# Designing a minibinder for a jacalin-type lectin domain protein

The target is a jacalin-type lectin domain-containing protein from Gammaproteobacteria. Its binding site combines a hydrophobic N-terminal helix with neighbouring strands and loops.

Target sequence: MKKLLLMMLTCFSAGAIAAQFEAGNSGGGGGVAFFDNPPNDFLQLDRVTLCGGRLVDSVEVVYIDGSGNVYSYGKHGGNGGSCKTLNFMSGEYISKVSGKSGSEVDSLTITTNMGRTLSVGGSGGDSGFLYTGNGQFQIVGFKGRSGSRIDAIGVVYLQTY

The starting binder, a helical protein of 63 residues: MKKEMTEQEAHDVAKEKYGLTAAIVFHIYLDSYNGPKDEEERGSPEEVYKIFKKELEEYLKEQ

Computed backbone of the complex, before any changes:
Amino acid sequence: MKKLLLMMLTCFSAGAIAAQFEAGNSGGGGGVAFFDNPPNDFLQLDRVTLCGGRLVDSVEVVYIDGSGNVYSYGKHGGNGGSCKTLNFMSGEYISKVSGKSGSEVDSLTITTNMGRTLSVGGSGGDSGFLYTGNGQFQIVGFKGRSGSRIDAIGVVYLQTY
Amino acid sequence: MKKEMTEQEAHDVAKEKYGLTAAIVFHIYLDSYNGPKDEEERGSPEEVYKIFKKELEEYLKEQ
């Protein structure tokens, strides 16, 4: 574990390939595993779409690269719920992912470094979760488990420096 | 039962003592510590925080 901690705390040179990390698995054991994987020339998030009702039904992250190309690797989860989209501004990133879970994910909120939020889901769940990010460790996607809905959620970090 | 720190409480303790970046790194550290282990062998957030805190303080002394 010392090697991992040292690697995360060591600064990178500009232009190096950014290190990617995962954290969290809030929810239950149903569904199948998924994770988001930004492209190698990732510039920032283009948008996030969350869908939910009483529970969180799906999440989708769309990336934009340095050439302006847009990449969607598809949504995780199912087709239920009502959907909301946050379109990211230049230099905007996810600084917080929070919500509640039980055997599935009951609610999910993203918060950006510019103070904008996007929320879906209901009032249930016995366990709160909160994953924070910053400029050095930006939240660039989700990981977890999904089926017809989101069974468990965590975050993918990109260490920019 | 005894009240142990949750992952979020350990995050908040790390943030207060070492700053936001350390709290973020703790979430990643915990996932990496427990990820290869069977459920019965996984450390609680409090147990892992103690290990994390020791290693972080050793790193900081060398700076």

All structures and binding effects here are computed, and would need confirming by experiment. Each variant is built on the current lead and compared with it. Target residues are always labelled as such; the rest are the binder's.

## The flanking helices

Claim: the K54→E variant and the starting design bind about equally. True or false?

Prediction: true. This helix 3 position makes no lasting target contact with either charge, which probably explains the tolerance. The starting design remains the current lead.

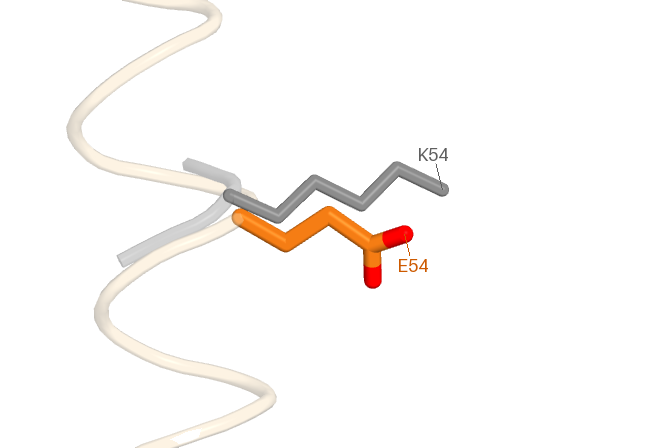
K54→E, with the old side chain gray and the new orange; target residues, blue elsewhere, are too distant to draw. In every panel, a dashed line is a polar contact in that particular model; some don't hold up in repeat predictions, and the text doesn't count them.

Is E7→L, in helix 1, deleterious to binding?

Prediction: yes. The glutamate only grazes target Y131, yet with leucine the binder cannot be placed reliably. So faint a contact does not explain the loss.

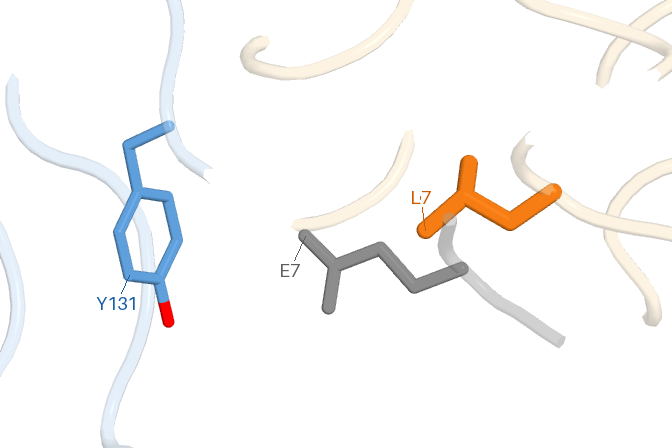
E7→L beside target Y131.

Is binding lost with F52→L and E55→Y, both in helix 3?

Prediction: yes, binding declines. F52 rests against target L5, and E55 against target M1 and K2. The variant's position is uncertain, and either change could disturb that fit.

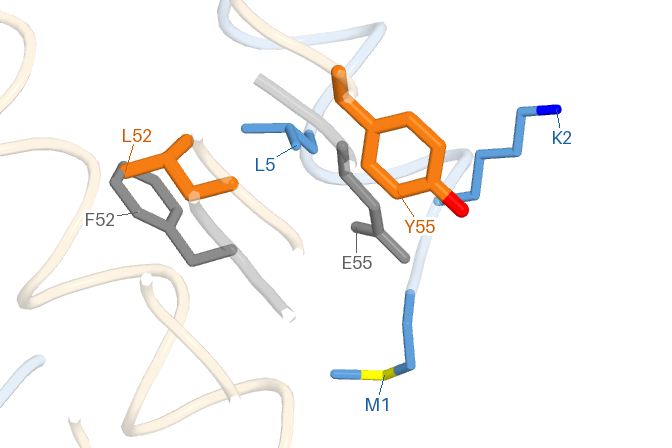
F52→L and E55→Y with target M1, K2 and L5.

## Along the central helix

Does Y33→I compromise recognition of the target?

Prediction: yes. The tyrosine, in helix 2, lies against target M1, and its replacement leaves no dependable model of the complex. A shorter, branched side chain may substitute poorly for the ring.

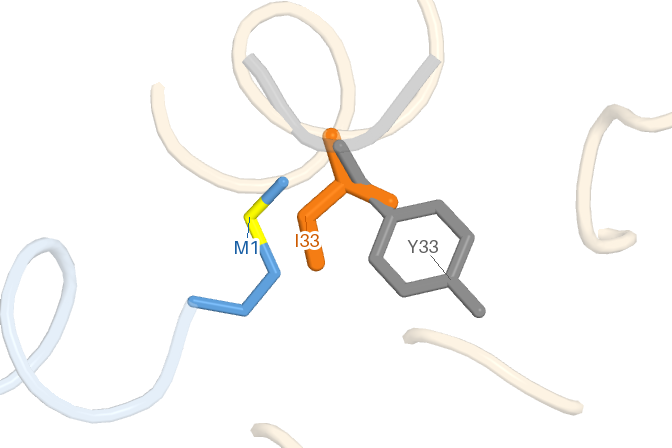
Y33→I beside target M1.

Which direction does binding move with I28→A?

Prediction: sharply downward. I28 nestles among target M8, F21, F137 and Y157. Alanine's lone methyl probably leaves this hydrophobic patch underfilled, and no convincing arrangement emerges.

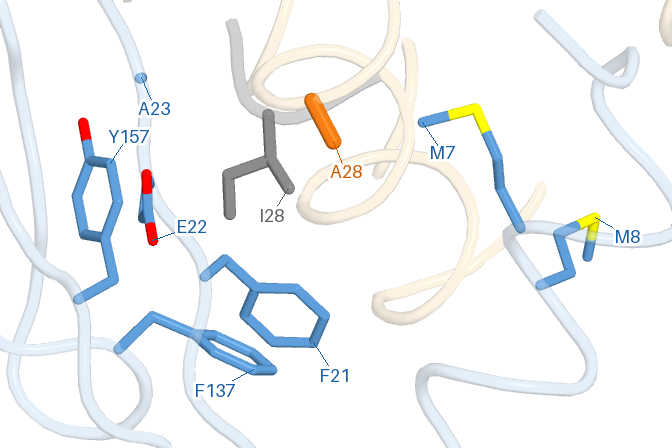
I28→A among target M8, F21, F137 and Y157.

Is complex formation favoured or disfavoured by L20→N with E55→D?

Prediction: disfavoured, with the docking unresolved. L20, in helix 2, skims target T132, G133 and N134, while E55 meets target M1 and K2. Added polarity at 20 or shorter reach at 55 could be responsible.

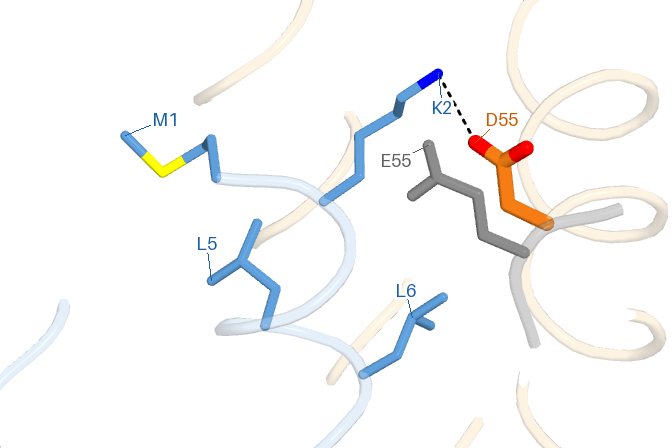
E55→D near target M1, K2, L5 and L6.

Claim: the T21→V variant and the current lead bind about equally. True or false?

Prediction: false; the variant binds far worse. T21 hydrogen-bonds to target N134 and touches target F137. Valine has a similar shape but no hydroxyl, and yields no reliable complex, suggesting that the hydrogen bond matters.

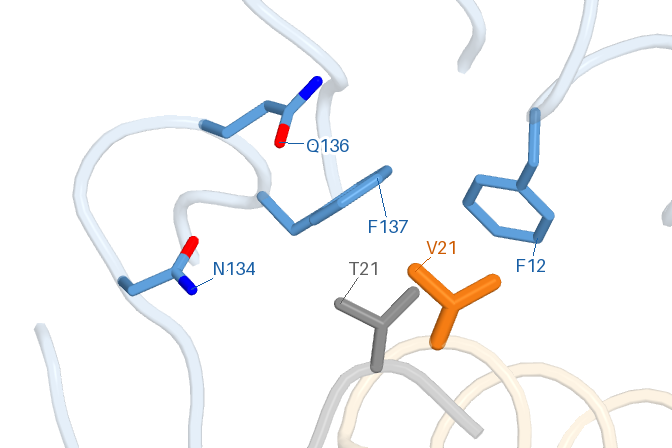
T21→V near target N134 and F137.

Is H27→Q together with S32→A deleterious to binding?

Prediction: no, it is advantageous. Glutamine keeps histidine's hydrogen bond to the target L130 backbone and its contact with target Y131, and adds a bond to the target T132 backbone. Position 32 brushes target M1 and L4 either way, while E55 loses target M1. The added bond may help, as may alanine's helix preference. Both changes enter the current lead.

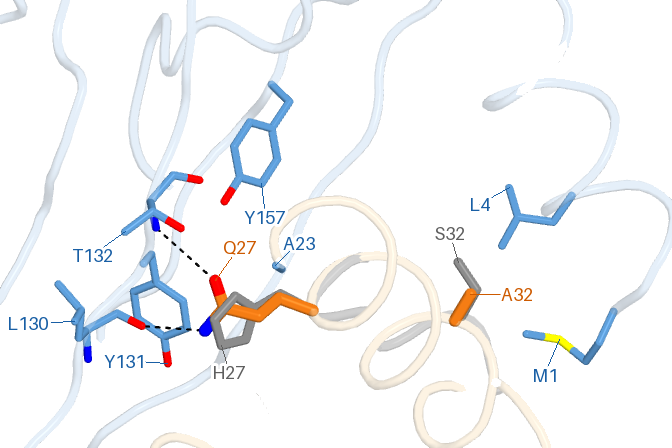
H27→Q and S32→A with target M1, L4, L130, Y131 and T132.

## Around the edges of the hydrophobic patch

Is binding lost with Y29→R and L56→G?

Prediction: yes, binding declines steeply. Y29 in helix 2 contacts target M1, and L56 in helix 3 lightly meets target L5 and L9. The variant has no clear placement. Arginine brings charge to a greasy surface and glycine can loosen a helix, so either could contribute.

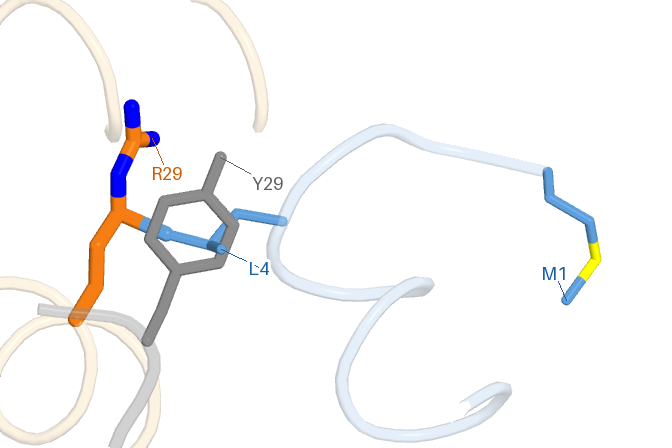
Y29→R beside target M1 and L4.

Does L20→R compromise recognition?

Prediction: yes, severely, and the binding geometry becomes uncertain. Leucine's glancing contacts with target T132, G133 and N134 hardly explain this. Since the asparagine-containing variant also fares worse, position 20 may need a nonpolar side chain.

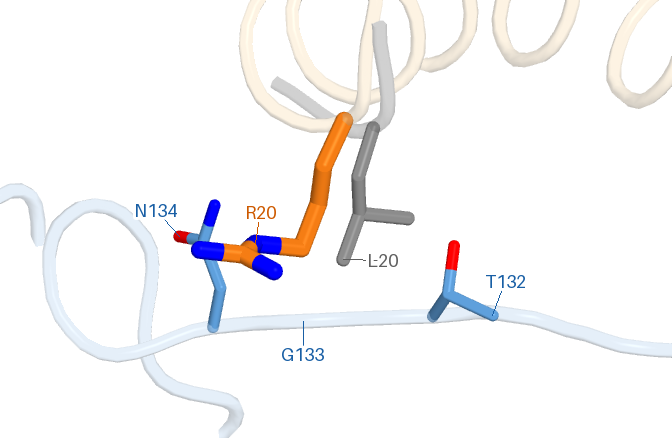
L20→R, overlaid on the earlier design's pose, near target T132, G133 and N134.

Which direction does binding move with Y33→W?

Prediction: downward. Tryptophan still meets target M1. Y29 gains target L5, L56 gains target L9, and Y59 hydrogen-bonds to the target L9 backbone, so the contacts leave the decline unexplained.

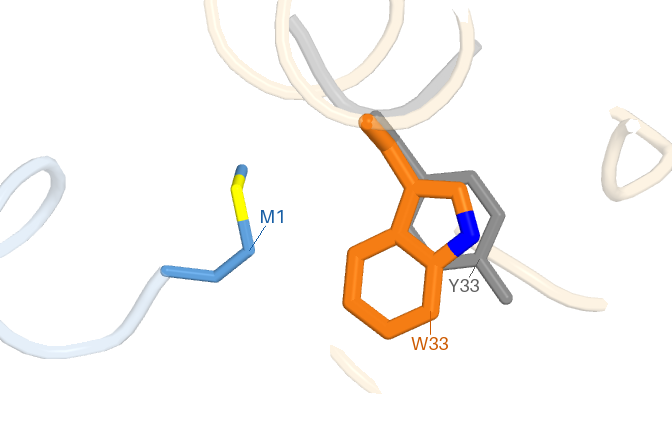
Y33→W beside target M1.

Is complex formation favoured or disfavoured by D31→I, in helix 2?

Prediction: disfavoured. Aspartate lies against target A23 and the like-charged target E22, hydrogen-bonds to the target G24 backbone, and forms a salt bridge with target K143. Isoleucine touches target E22, A23 and G24 but makes neither polar link, which may outweigh any relief from repulsion. Elsewhere, Q27 loses its bond to target T132 and E55 regains target M1.

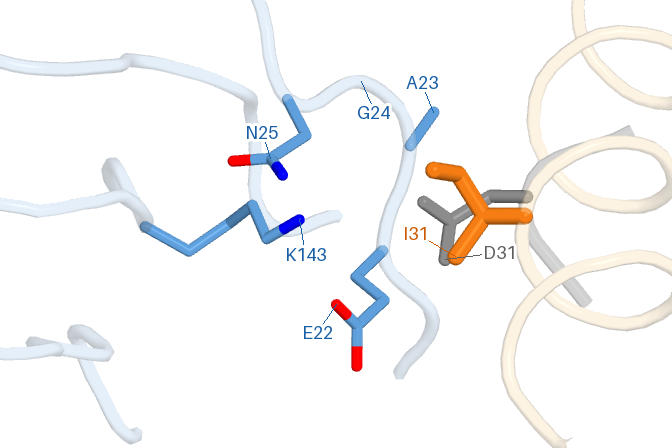
D31→I with target E22, A23, G24 and K143.

Claim: a variant with only Y29→R binds about as well as the current lead. True or false?

Prediction: false; it binds far worse. Tyrosine's contact with target M1 gives way to an unresolved complex. Arginine is thus damaging even without L56→G, plausibly because its charge suits the target's hydrophobic helix poorly.

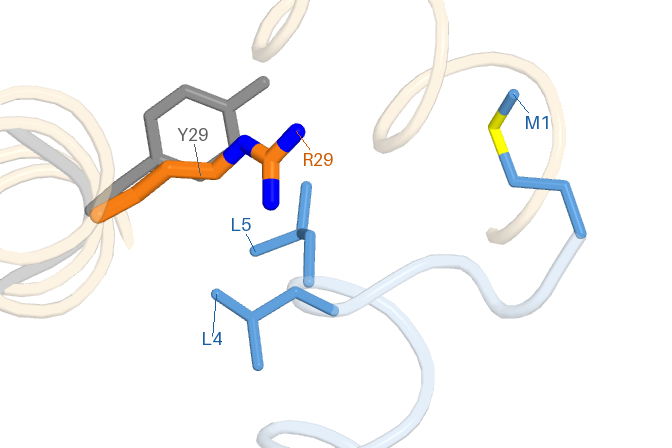
Y29→R near target M1, L4 and L5.

## Facing the target's strands

Is V25→L with Q27→H, both in helix 2, deleterious to binding?

Prediction: yes. Leucine keeps target F137 but loses target M8. Histidine keeps target L130 and Y131 but lacks the bond to target T132. Y29 shifts from target M1 to L4 and L5, and A32 settles against target L4. The missing hydrogen bond is a possible cause, though the changes are not separated here.

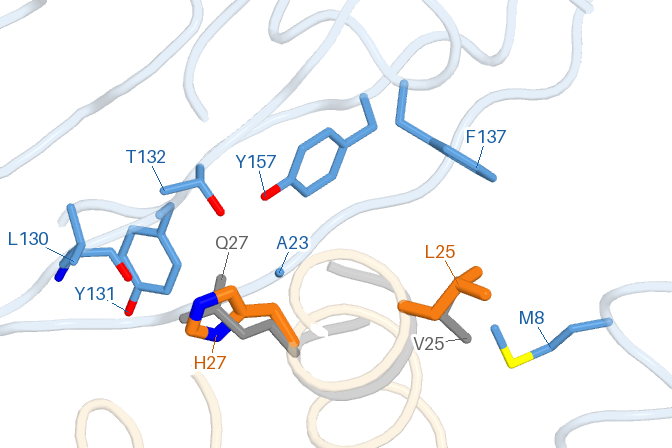
V25→L and Q27→H with target M8, L130, Y131, T132 and F137.

Is binding lost with D31→T?

Prediction: no, there is a large gain. Threonine retains the contacts with target E22 and A23 and the bond to the target G24 backbone. The salt bridge to target K143 goes, as does Q27's bond to target T132, while Y29 gains target L5. Comparison with isoleucine suggests that removing the charge pays when the backbone bond at 31 survives. This variant becomes the current lead.

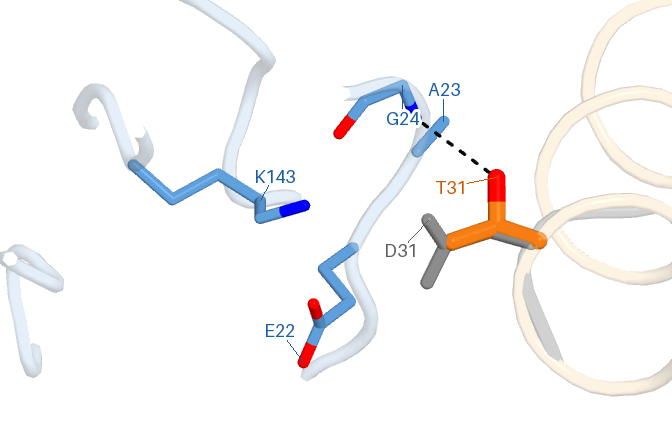
D31→T with target E22, A23, G24 and K143.

Does T21→S with E55→K compromise recognition?

Prediction: yes, greatly, leaving no trustworthy placement. Serine keeps a hydroxyl for target N134 but lacks the methyl that may fit against target F137. Lysine puts a positive charge where E55 meets target K2. Either could hurt.

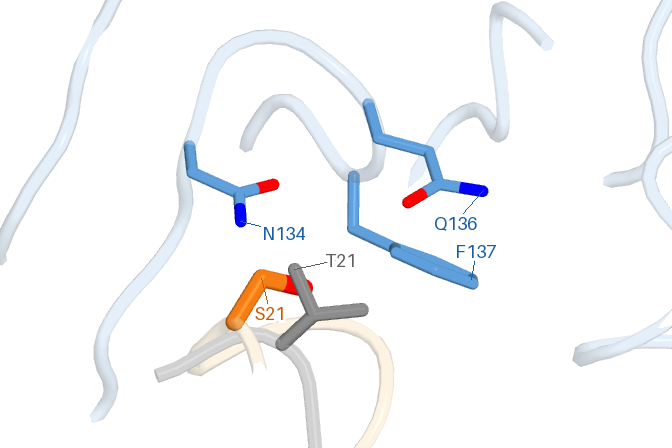
T21→S, overlaid on the earlier design's pose, near target N134, Q136 and F137.

Which direction does binding move with Q8→E and Q27→A?

Prediction: downward. Position 8, in helix 1, touches target L130 before and after. Alanine at 27 gives up the target L130 backbone bond and the target Y131 contact, only just reaching target A23. That loss seems the likelier cause, although the new charge may contribute.

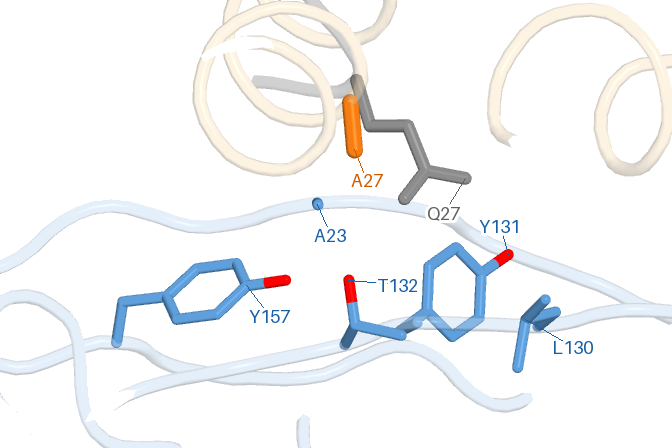
Q27→A near target A23, L130, Y131 and T132.

Is complex formation favoured or disfavoured by K15→E with V25→L?

Prediction: favoured. Position 15, in helix 1, has no persistent target contact in either form. Leucine again keeps target F137 and loses target M8. Y29 and Y33 trade target M1 for target L4, E55 gains target K3, and I28 loses target F137. The rearrangement may help, but neither change can be credited alone. Both are carried forward.

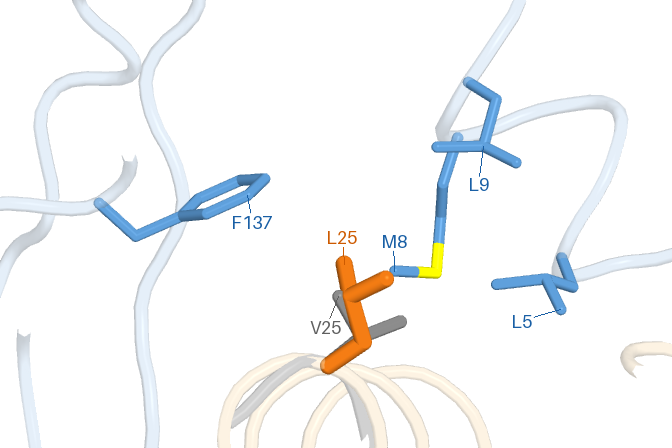
V25→L near target L5, M8, L9 and F137.

## The whole interface

The best design carries K15→E, V25→L, H27→Q, D31→T and S32→A. It is predicted to bind far better than the start, with a confidently modelled interface.

Final sequence: MKKEMTEQEAHDVAEEKYGLTAAILFQIYLTAYNGPKDEEERGSPEEVYKIFKKELEEYLKEQ

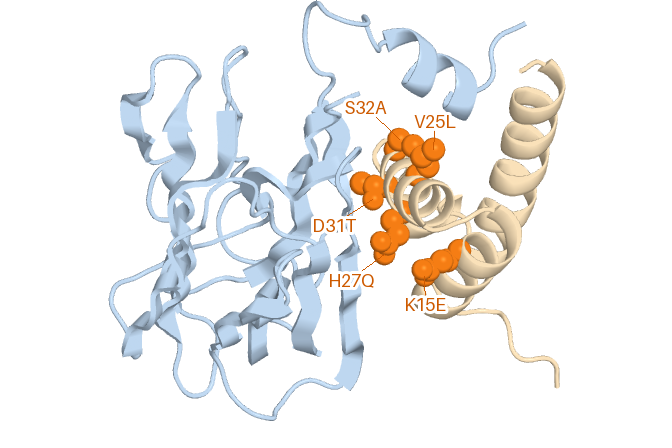
The final complex, with the target pale blue, the binder pale orange and the changed side chains as orange spheres.

What does this target want from a binder? The predictions favour a central helix with substantial hydrophobic side chains: I28 against target M8, F21 and Y157, and I24 and L25 against target F137. Along the target's helix they favour tyrosines at 29 and 33, with F52, L56 and Y59 completing the nonpolar face and E55 and E58 beside target K3.

They also favour neutral hydrogen-bonding groups around that core: threonine at 21 for target N134, glutamine at 27 for the backbone of target L130 and T132, and threonine at 31 for the target G24 backbone.

They argue against alanine at 28, arginine at 20 or 29, isoleucine or tryptophan at 33, purely nonpolar side chains at 21 or 31, and a negative charge beside target E22.